# Nanobody edits against a possible transcriptional regulator from the Terrabacteria group

Target: MTGLSNYFRTRAALVTGTVDAIVEREMSEVGVLAPTSAEDLVDALCGLIDYTNVANRTVTAARLVLFLEASHDPALREALARGRAAMEASAVSAFHRLGARDPQTAATAVMACAEGLILHRIARHDTADPRPTFELVVRAAVS

Starting nanobody (VHH): DVQLVESGGGLVQPGGSLRLSCAASESIANTKYEAWYRQGPGEQRELVAVILINGEIEYADSVKGRFTISRDNAKNMVYLLMSNLRPEDTAVYYCNRNYKRPWGQGTQVTVSS

Structure prediction before any mutation:
């Protein structure tokens, strides 16, 4: 159904943009905290998980569906990538300040970890504390 | 080290109200985020309400319209006013600032007829 598929993509882009704006605002606030250590960054990442999963759970769940749809839709992939630009830049800057050898790779690893933890909480009802996982990934990323 | 002390919990009937308070043992410089969490029996601690750095407030869907977070900057206090309480609101309630550990001892809220 061509009309329904186009409607879904348009609605998906709007929902994704809203979720990305909320996450961008929270990451900007992490930048104001200016983490000066791996521990400060882990604290901020744990707060991000809490905020994203609780404050707007319906939109977050819809984003996971859109993420899966992007595997088949290059235009949706591009929209999702653009909506994350500020968050990616903030993460790269944080790892650069912490002395990471490869801040881009570090940011990619931590963001993938955060996305996986959000997925686990939404899809699998995982209640595990995210802190040990972030401590592991962040320590590796700054070494 | 700053400790956060939660108070105001207790036993209340369904439909009742409570106001929780969060005091710091010392003045907290640079406080940017203030939040209330709760943890029911055998559950993970979950975010209930938050005041963001720009003053915007967010609530978990399960408490929207019933709970109100506020702060008094002059007294360095954060509050959670809980109205129309339900048995599923039974939990230990914790406040948190700047997403930092350690957690306080919390204050128990029990909603039971």
């Amino acid at each position: 159904m061509t009309g329904l598929s186009n409607y879904f993509r348009t609605r998906a882009a709007l929902v994704t943009g809203t979720v990305d704006a909320i996450v961008e605002r929270e990451m900007s606030e992490v930048g104001v905290l200016a983490p000066t250590s791996a521990e400060d960054l882990v604290d901020a990442l744990c707060g991000l998980i809490d905020y994203t999963n609780v404050a707007n759970r319906t939109v977050t769940a819809a984003r996971l569906v859109l993420f899966l749809e992007a595997s088949h839709d290059p235009a949706l992939r591009e929209a999702l990538a653009r909506g994350r630009a500020a968050m990616e830049a903030s993460a790269v800057s944080a790892f650069h300040r912490l002395g990471a050898r490869d801040p881009q790779t570090a940011a990619t690893a931590v963001m993938a970890c955060a996305e996986g933890l959000i997925l686990h909480r939404i899809a699998r009802h995982d209640t595990a504390d995210p802190r040990p996982t972030f401590e592991l990934v962040v320590r590796a990323a700054v070494s | 080290d700053v400790q956060l002390v939660e108070s105001g919990g207790g036993l209340v009937q369904p439909g009742g109200s409570l106001r929780l308070s969060c005091a710091a043992s010392e003045s907290i410089a640079n406080t940017k985020y203030e939040a209330w969490y709760r943890q029911g029996p055998g559950e993970q601690r979950e975010l209930v309400a938050v005041i963001l750095i720009n003053g915007e407030i967010e609530y978990a869907d399960s408490v929207k319209g019933r709970f109100t977070i506020s702060r008094d900057n002059a007294k360095n206090m954060v509050y959670l006013l809980m109205s129309n309480l339900r048995p599923e609101d039974t939990a230990v309630y914790y406040c948190n600032r700047n997403y930092k550990r350690p957690w306080g001892q919390g204050t128990q809220v029990t909603v039971s007829s």

The site was a mostly helical surface where acidic target residues, including E29, D40, D43 and D50, lay alongside Y51, V54, R25 and R131. Numbering runs sequentially along each chain and follows no antibody scheme.

All structures and binding effects here were model predictions, so experiments might show something different. Each mutant was made from, and compared with, the best design so far, called the template.

## E to R at position 56

In CDR2, E56 formed a salt bridge with target R25. The predicted interaction benefited from arginine, and this mutant became the template. Although close to the positive R25, the new side chain formed a salt bridge with target E29 and a hydrogen bond with target Y51, which probably outweighed the repulsion. Binder N54 also gained a hydrogen bond to target E29, as did the backbone of binder Y99 to target R131.

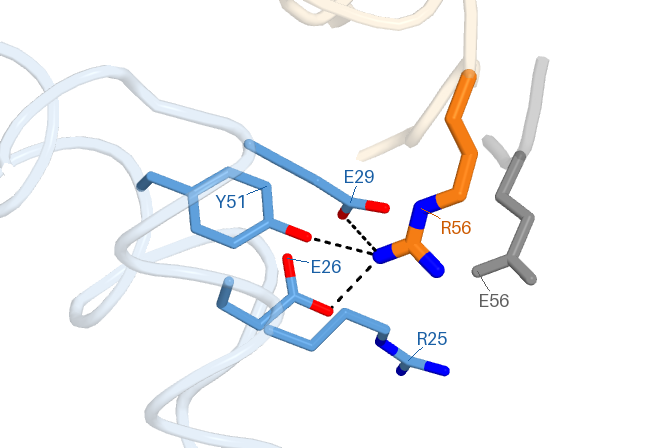
E to R at position 56 near target R25, E29 and Y51, with the old side chain gray, the new one orange and target residues blue. Only one of the repeated predictions is pictured each time, with dashes for its possible hydrogen bonds; the text follows the consensus of the predictions, so the two can differ.

## K to Y at position 100

K100, in CDR3, formed salt bridges with target D40 and D43. With tyrosine there, binding was predicted to be poorer. The ring only grazed D43, suggesting that this acidic patch needed a positive partner.

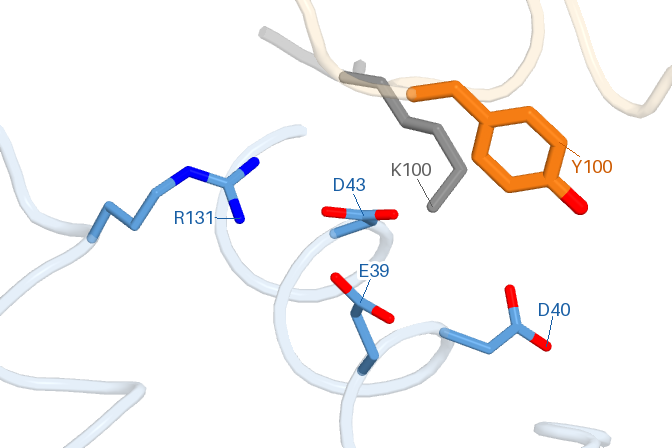
K to Y at position 100, beside target D40 and D43.

## Y to M at position 59

Y59, in CDR2, had no lasting contact with the target. Methionine pushed modelled binding neither up nor down, and the template was kept. It merely brushed target V54, apparently too lightly to matter.

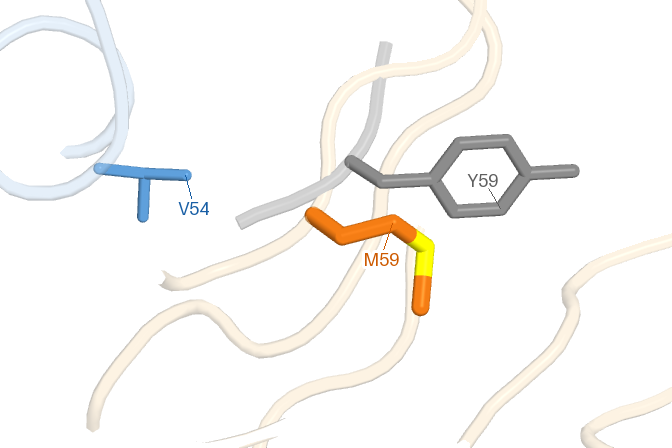
Y to M at position 59, with target V54.

## R to K at position 56

Binder R56 bonded with target E29 and Y51 while lying near target R25. Lysine was expected to leave the complex about as strong, so arginine stayed. K56 made only faint contact with target E26, E29 and Y51, and the contacts did not explain why that cost so little.

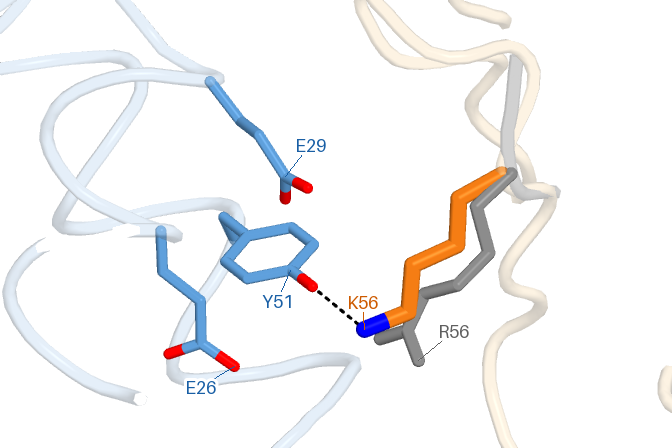
R to K at position 56 near target E26, E29 and Y51, with the old binder overlaid on the new pose.

## L to F at position 52

L52, in CDR2, rested against target E29 and Y51. The computed interaction benefited from phenylalanine, and the edit was carried forward. F52 kept both partners, its broader ring perhaps fitting them more closely. Elsewhere, binder K32, R56 and Y99 gained packing against target G31, R25 and C46, respectively, while binder I53 stopped leaning on target E29.

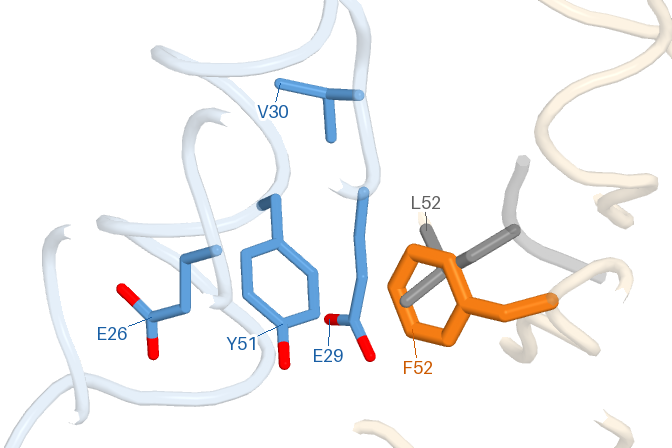
L to F at position 52, among target E29, V30 and Y51.

## R to I at position 56

Binder R56 now lay against target R25, still bonded to target E29 and Y51. With isoleucine, predicted binding was far poorer. The mutant could not be placed reliably on the target, so there were no contacts to interpret, though a short nonpolar side chain could have supplied neither bond.

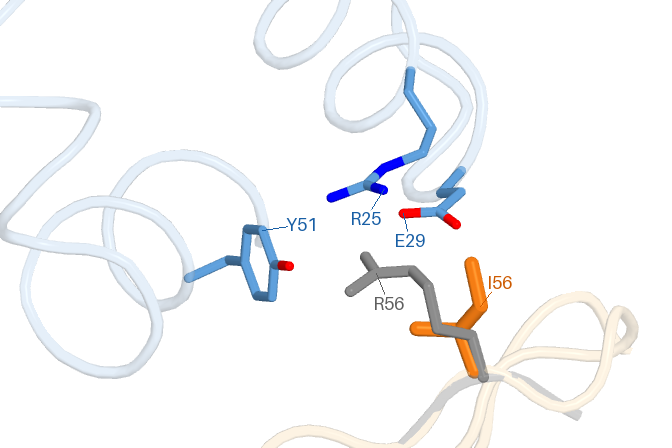
R to I at position 56, overlaid on the template's pose, with target R25, E29 and Y51.

## R to K at position 101

R101, in CDR3, lay against target R131 despite their like charges and formed a salt bridge with target E135. Lysine pushed modelled binding downward. It stayed beside R131 but lost the bridge, possibly leaving the repulsion less well offset. Binder K32 and R56 also lost their packing against target G31 and R25, respectively.

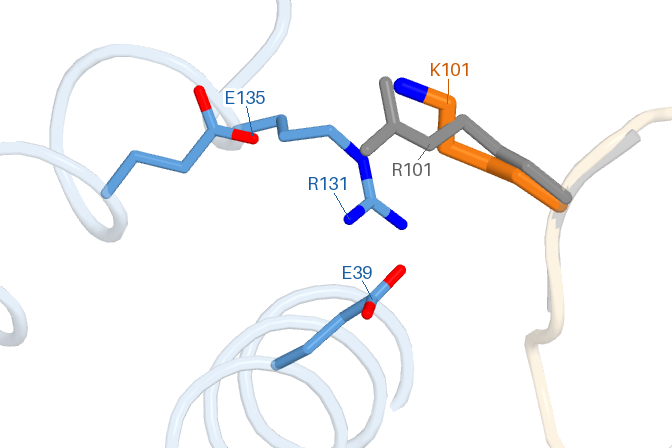
R to K at position 101, near target E39, R131 and E135.

## N to K at position 98

N98, in CDR3, only skimmed target D43. Lysine was expected to weaken the complex greatly. No dependable binding arrangement emerged, leaving the cause unclear. A nearby acidic residue was evidently not enough to make added positive charge useful.

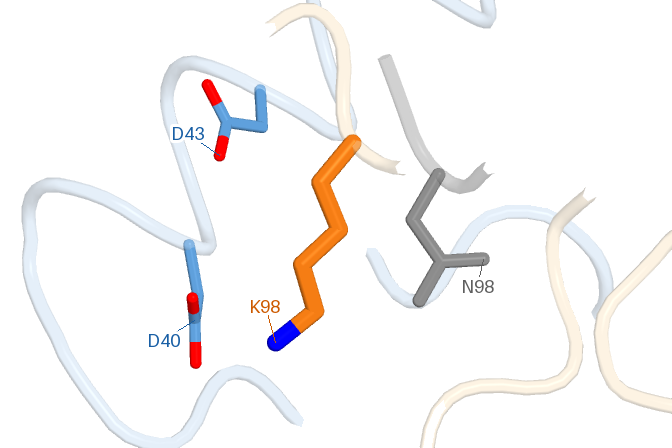
N to K at position 98, with target D40 and D43.

## E to D at position 58

E58, in CDR2, sat against target Y51 and A55. The predicted interaction improved with aspartate, making this mutant the template. D58 stayed against Y51 and added a hydrogen bond to it, probably because the shorter side chain placed its carboxylate better.

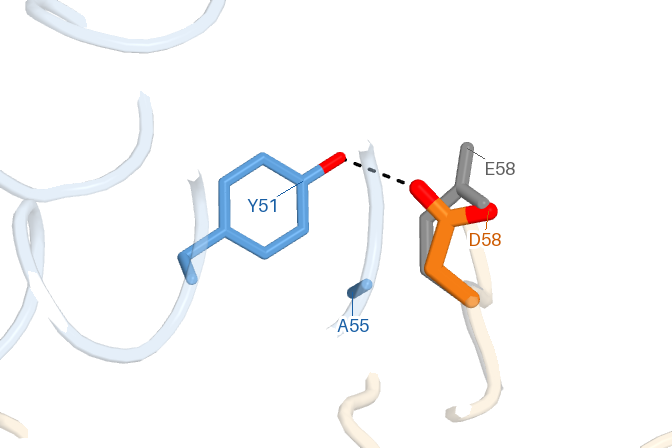
E to D at position 58, beside target Y51 and A55.

## F to L at position 52

Binder F52 contacted target E29 and Y51. With leucine restored, binding was computed to be poorer. L52 touched the same pair, and binder Y37 and I53 gained hydrogen bonds to target D50 and the target E29 backbone, respectively. However, binder K32 and Y33 lost their packing against the target's V30–G31 stretch, suggesting that phenylalanine helped indirectly by seating CDR1.

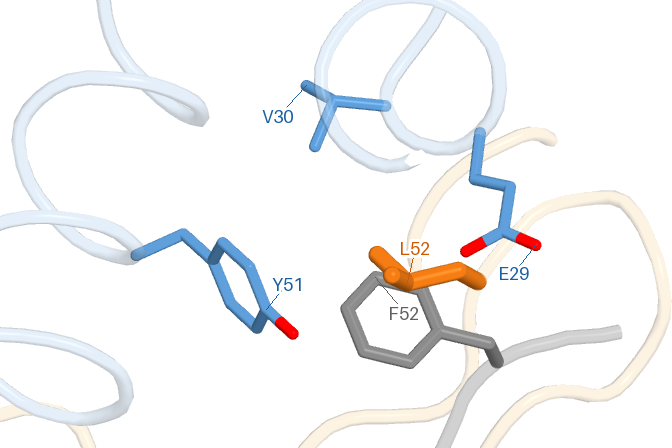
F to L at position 52, among target E29, V30 and Y51.

## R to K at position 56, alongside F52 and D58

In the updated template, R56 still rested on target R25 and bonded with target E29 and Y51. This time lysine pushed predicted binding downward. It kept both bonds but lacked the packing against R25, which may have required arginine's flat guanidinium group. That packing had been absent from the template in the earlier lysine comparison, which could explain the difference.

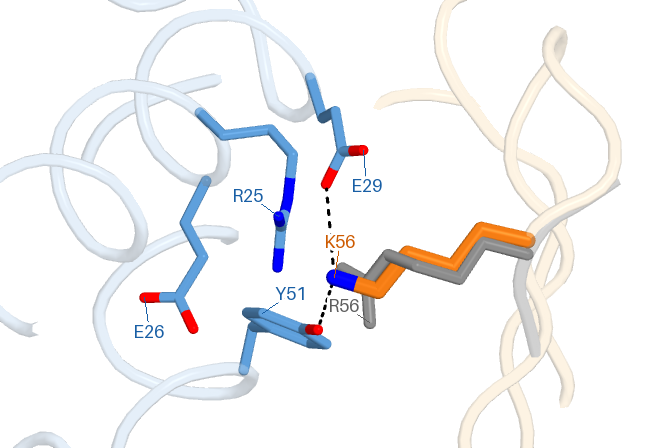
R to K at position 56, near target R25, E29 and Y51.

## K to Y at position 32

K32, in CDR1, lay across target V30 and G31. Tyrosine was expected to weaken the complex severely. It met target L33 instead, and although binder D58 gained a salt bridge to target R25, binder Y33 lost its packing and binder N54 and Y99 lost hydrogen bonds. The bulky ring may have shifted the wider interface.

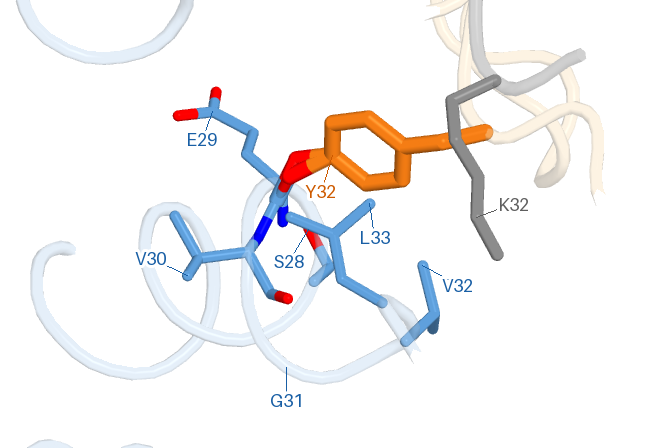
K to Y at position 32, along target S28 through L33.

## D to N at position 58

Binder D58 touched target Y51 and hydrogen-bonded to it. The modelled interaction was essentially unaffected by asparagine, and aspartate stayed. N58 preserved the hydrogen bond, suggesting that length and polarity mattered more here than charge.

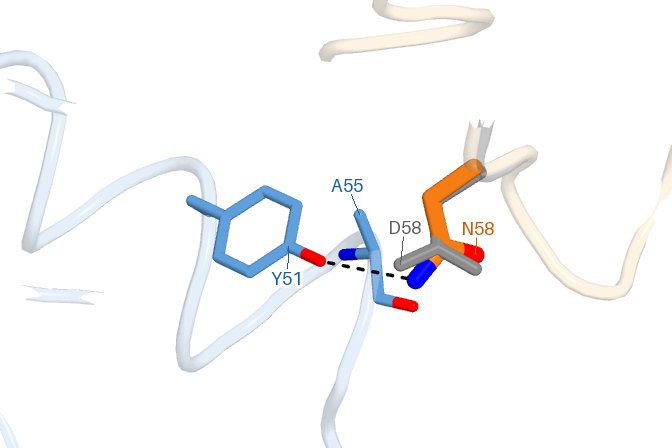
D to N at position 58, beside target Y51 and A55.

## K to D at position 100

Binder K100 still paired with target D40 and D43. With aspartate, binding was predicted to be much poorer. Both salt bridges vanished, and the new negative charge sat near D43, probably adding repulsion to the loss seen with tyrosine. Binder K32 also lost its packing against target V30.

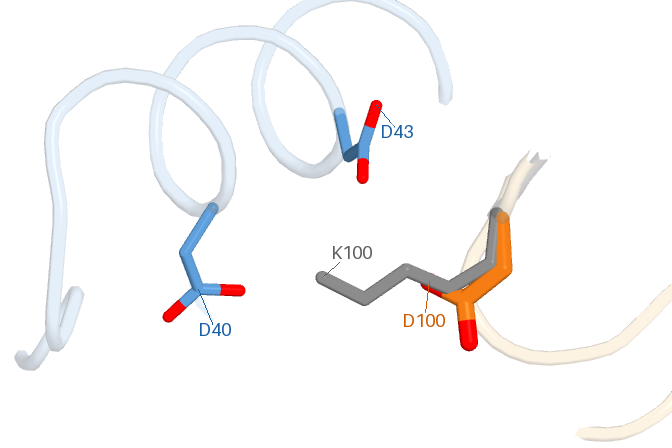
K to D at position 100, with target D40 and D43.

## R to W at position 101

Binder R101 now formed salt bridges with target E39 and E135 while lying against target R131. Tryptophan pushed computed binding sharply downward. It scarcely reached R131 and made neither bridge, a loss that new packing between binder K100 and target D43 apparently could not offset.

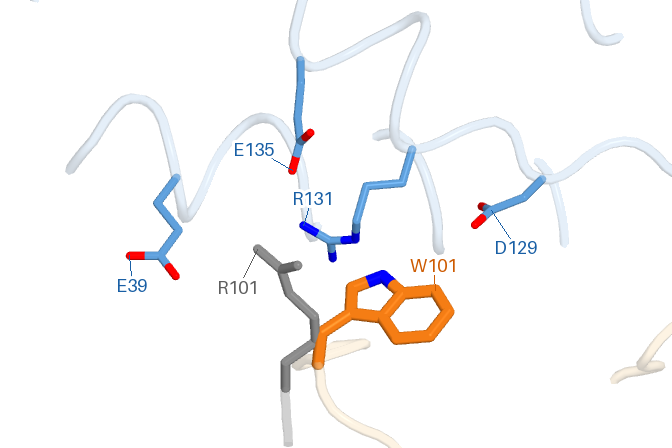
R to W at position 101, near target E39, R131 and E135.

## V to W at position 50

Binder V50, in CDR2, rested on target Y51. Tryptophan was expected to leave the complex about as stable, and valine was retained. W50 additionally reached target G47, and binder Y99 met target D43 but lost its hydrogen bond to target D50. Binder L47 and R56 lost some packing too, so gains and losses may have cancelled.

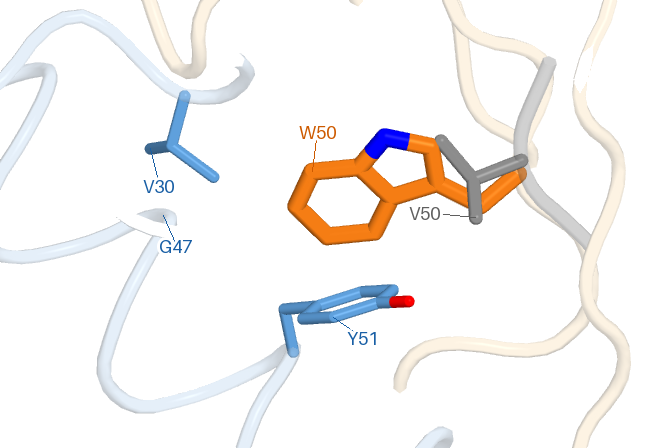
V to W at position 50, among target V30, G47 and Y51.

## Y to H at position 99

Y99, in CDR3, covered target C46, G47 and D50, hydrogen-bonding to D50. The predicted interaction benefited from histidine, and the edit was kept. H99 lay against target D43, C46 and G47, retained the D50 bond, and hydrogen-bonded to target R131 through both side chain and backbone. Binder Y37 also regained its hydrogen bond to target D50. The smaller ring, with two nitrogens, probably suited these polar surroundings.

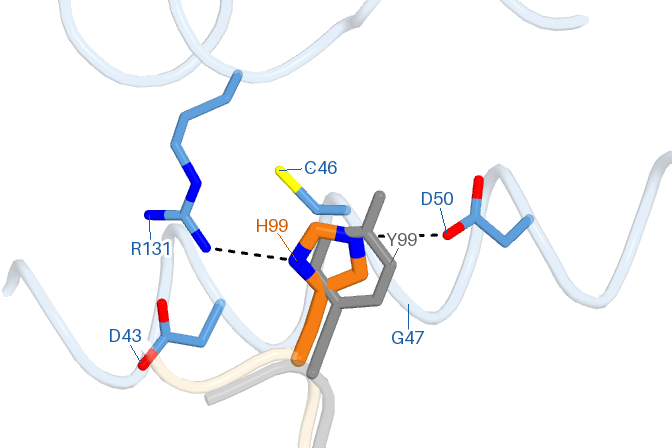
Y to H at position 99, with target D43, C46, G47, D50 and R131.

## Final design and interface preferences

The best design combined L to F at position 52, E to R at position 56, E to D at position 58 and Y to H at position 99. It was predicted to bind far better than the starting nanobody, with a confidently modelled interface.

Final nanobody: DVQLVESGGGLVQPGGSLRLSCAASESIANTKYEAWYRQGPGEQRELVAVIFINGRIDYADSVKGRFTISRDNAKNMVYLLMSNLRPEDTAVYYCNRNHKRPWGQGTQVTVSS

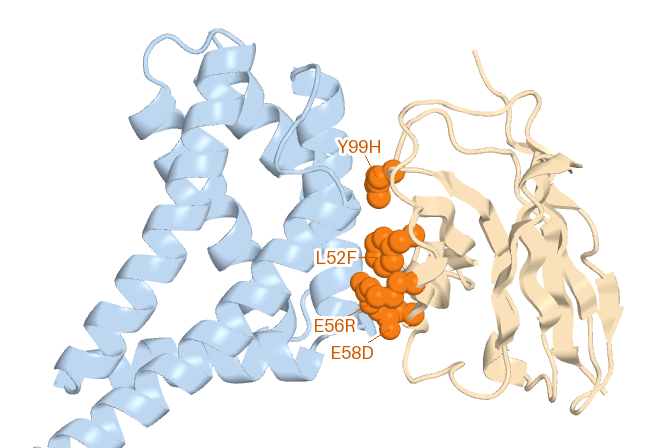
The final complex, with the target pale blue, the binder pale orange and side chains differing from the start as orange spheres.

Around target E29 and Y51, the predictions favored a binder with phenylalanine at 52, arginine at 56 and a short hydrogen-bonding side chain at 58. In CDR3, they favored histidine at 99 between target D50 and R131, lysine at 100 for target D40 and D43, and arginine at 101 to reach target E135. Binder K32 and Y33 covered the target's V30–G31 stretch, while the unedited framework residues Y37 and L47 met the helix carrying target D50.

Binder positions 50 and 59 tolerated the edits tried without predicted gain. The predictions argued against tyrosine at 32, isoleucine at 56, lysine at 98 and removing the positive charge at 100 or 101. Charge alone did not always suffice, since lysine fell short of arginine at 101 and, in the later template, at 56.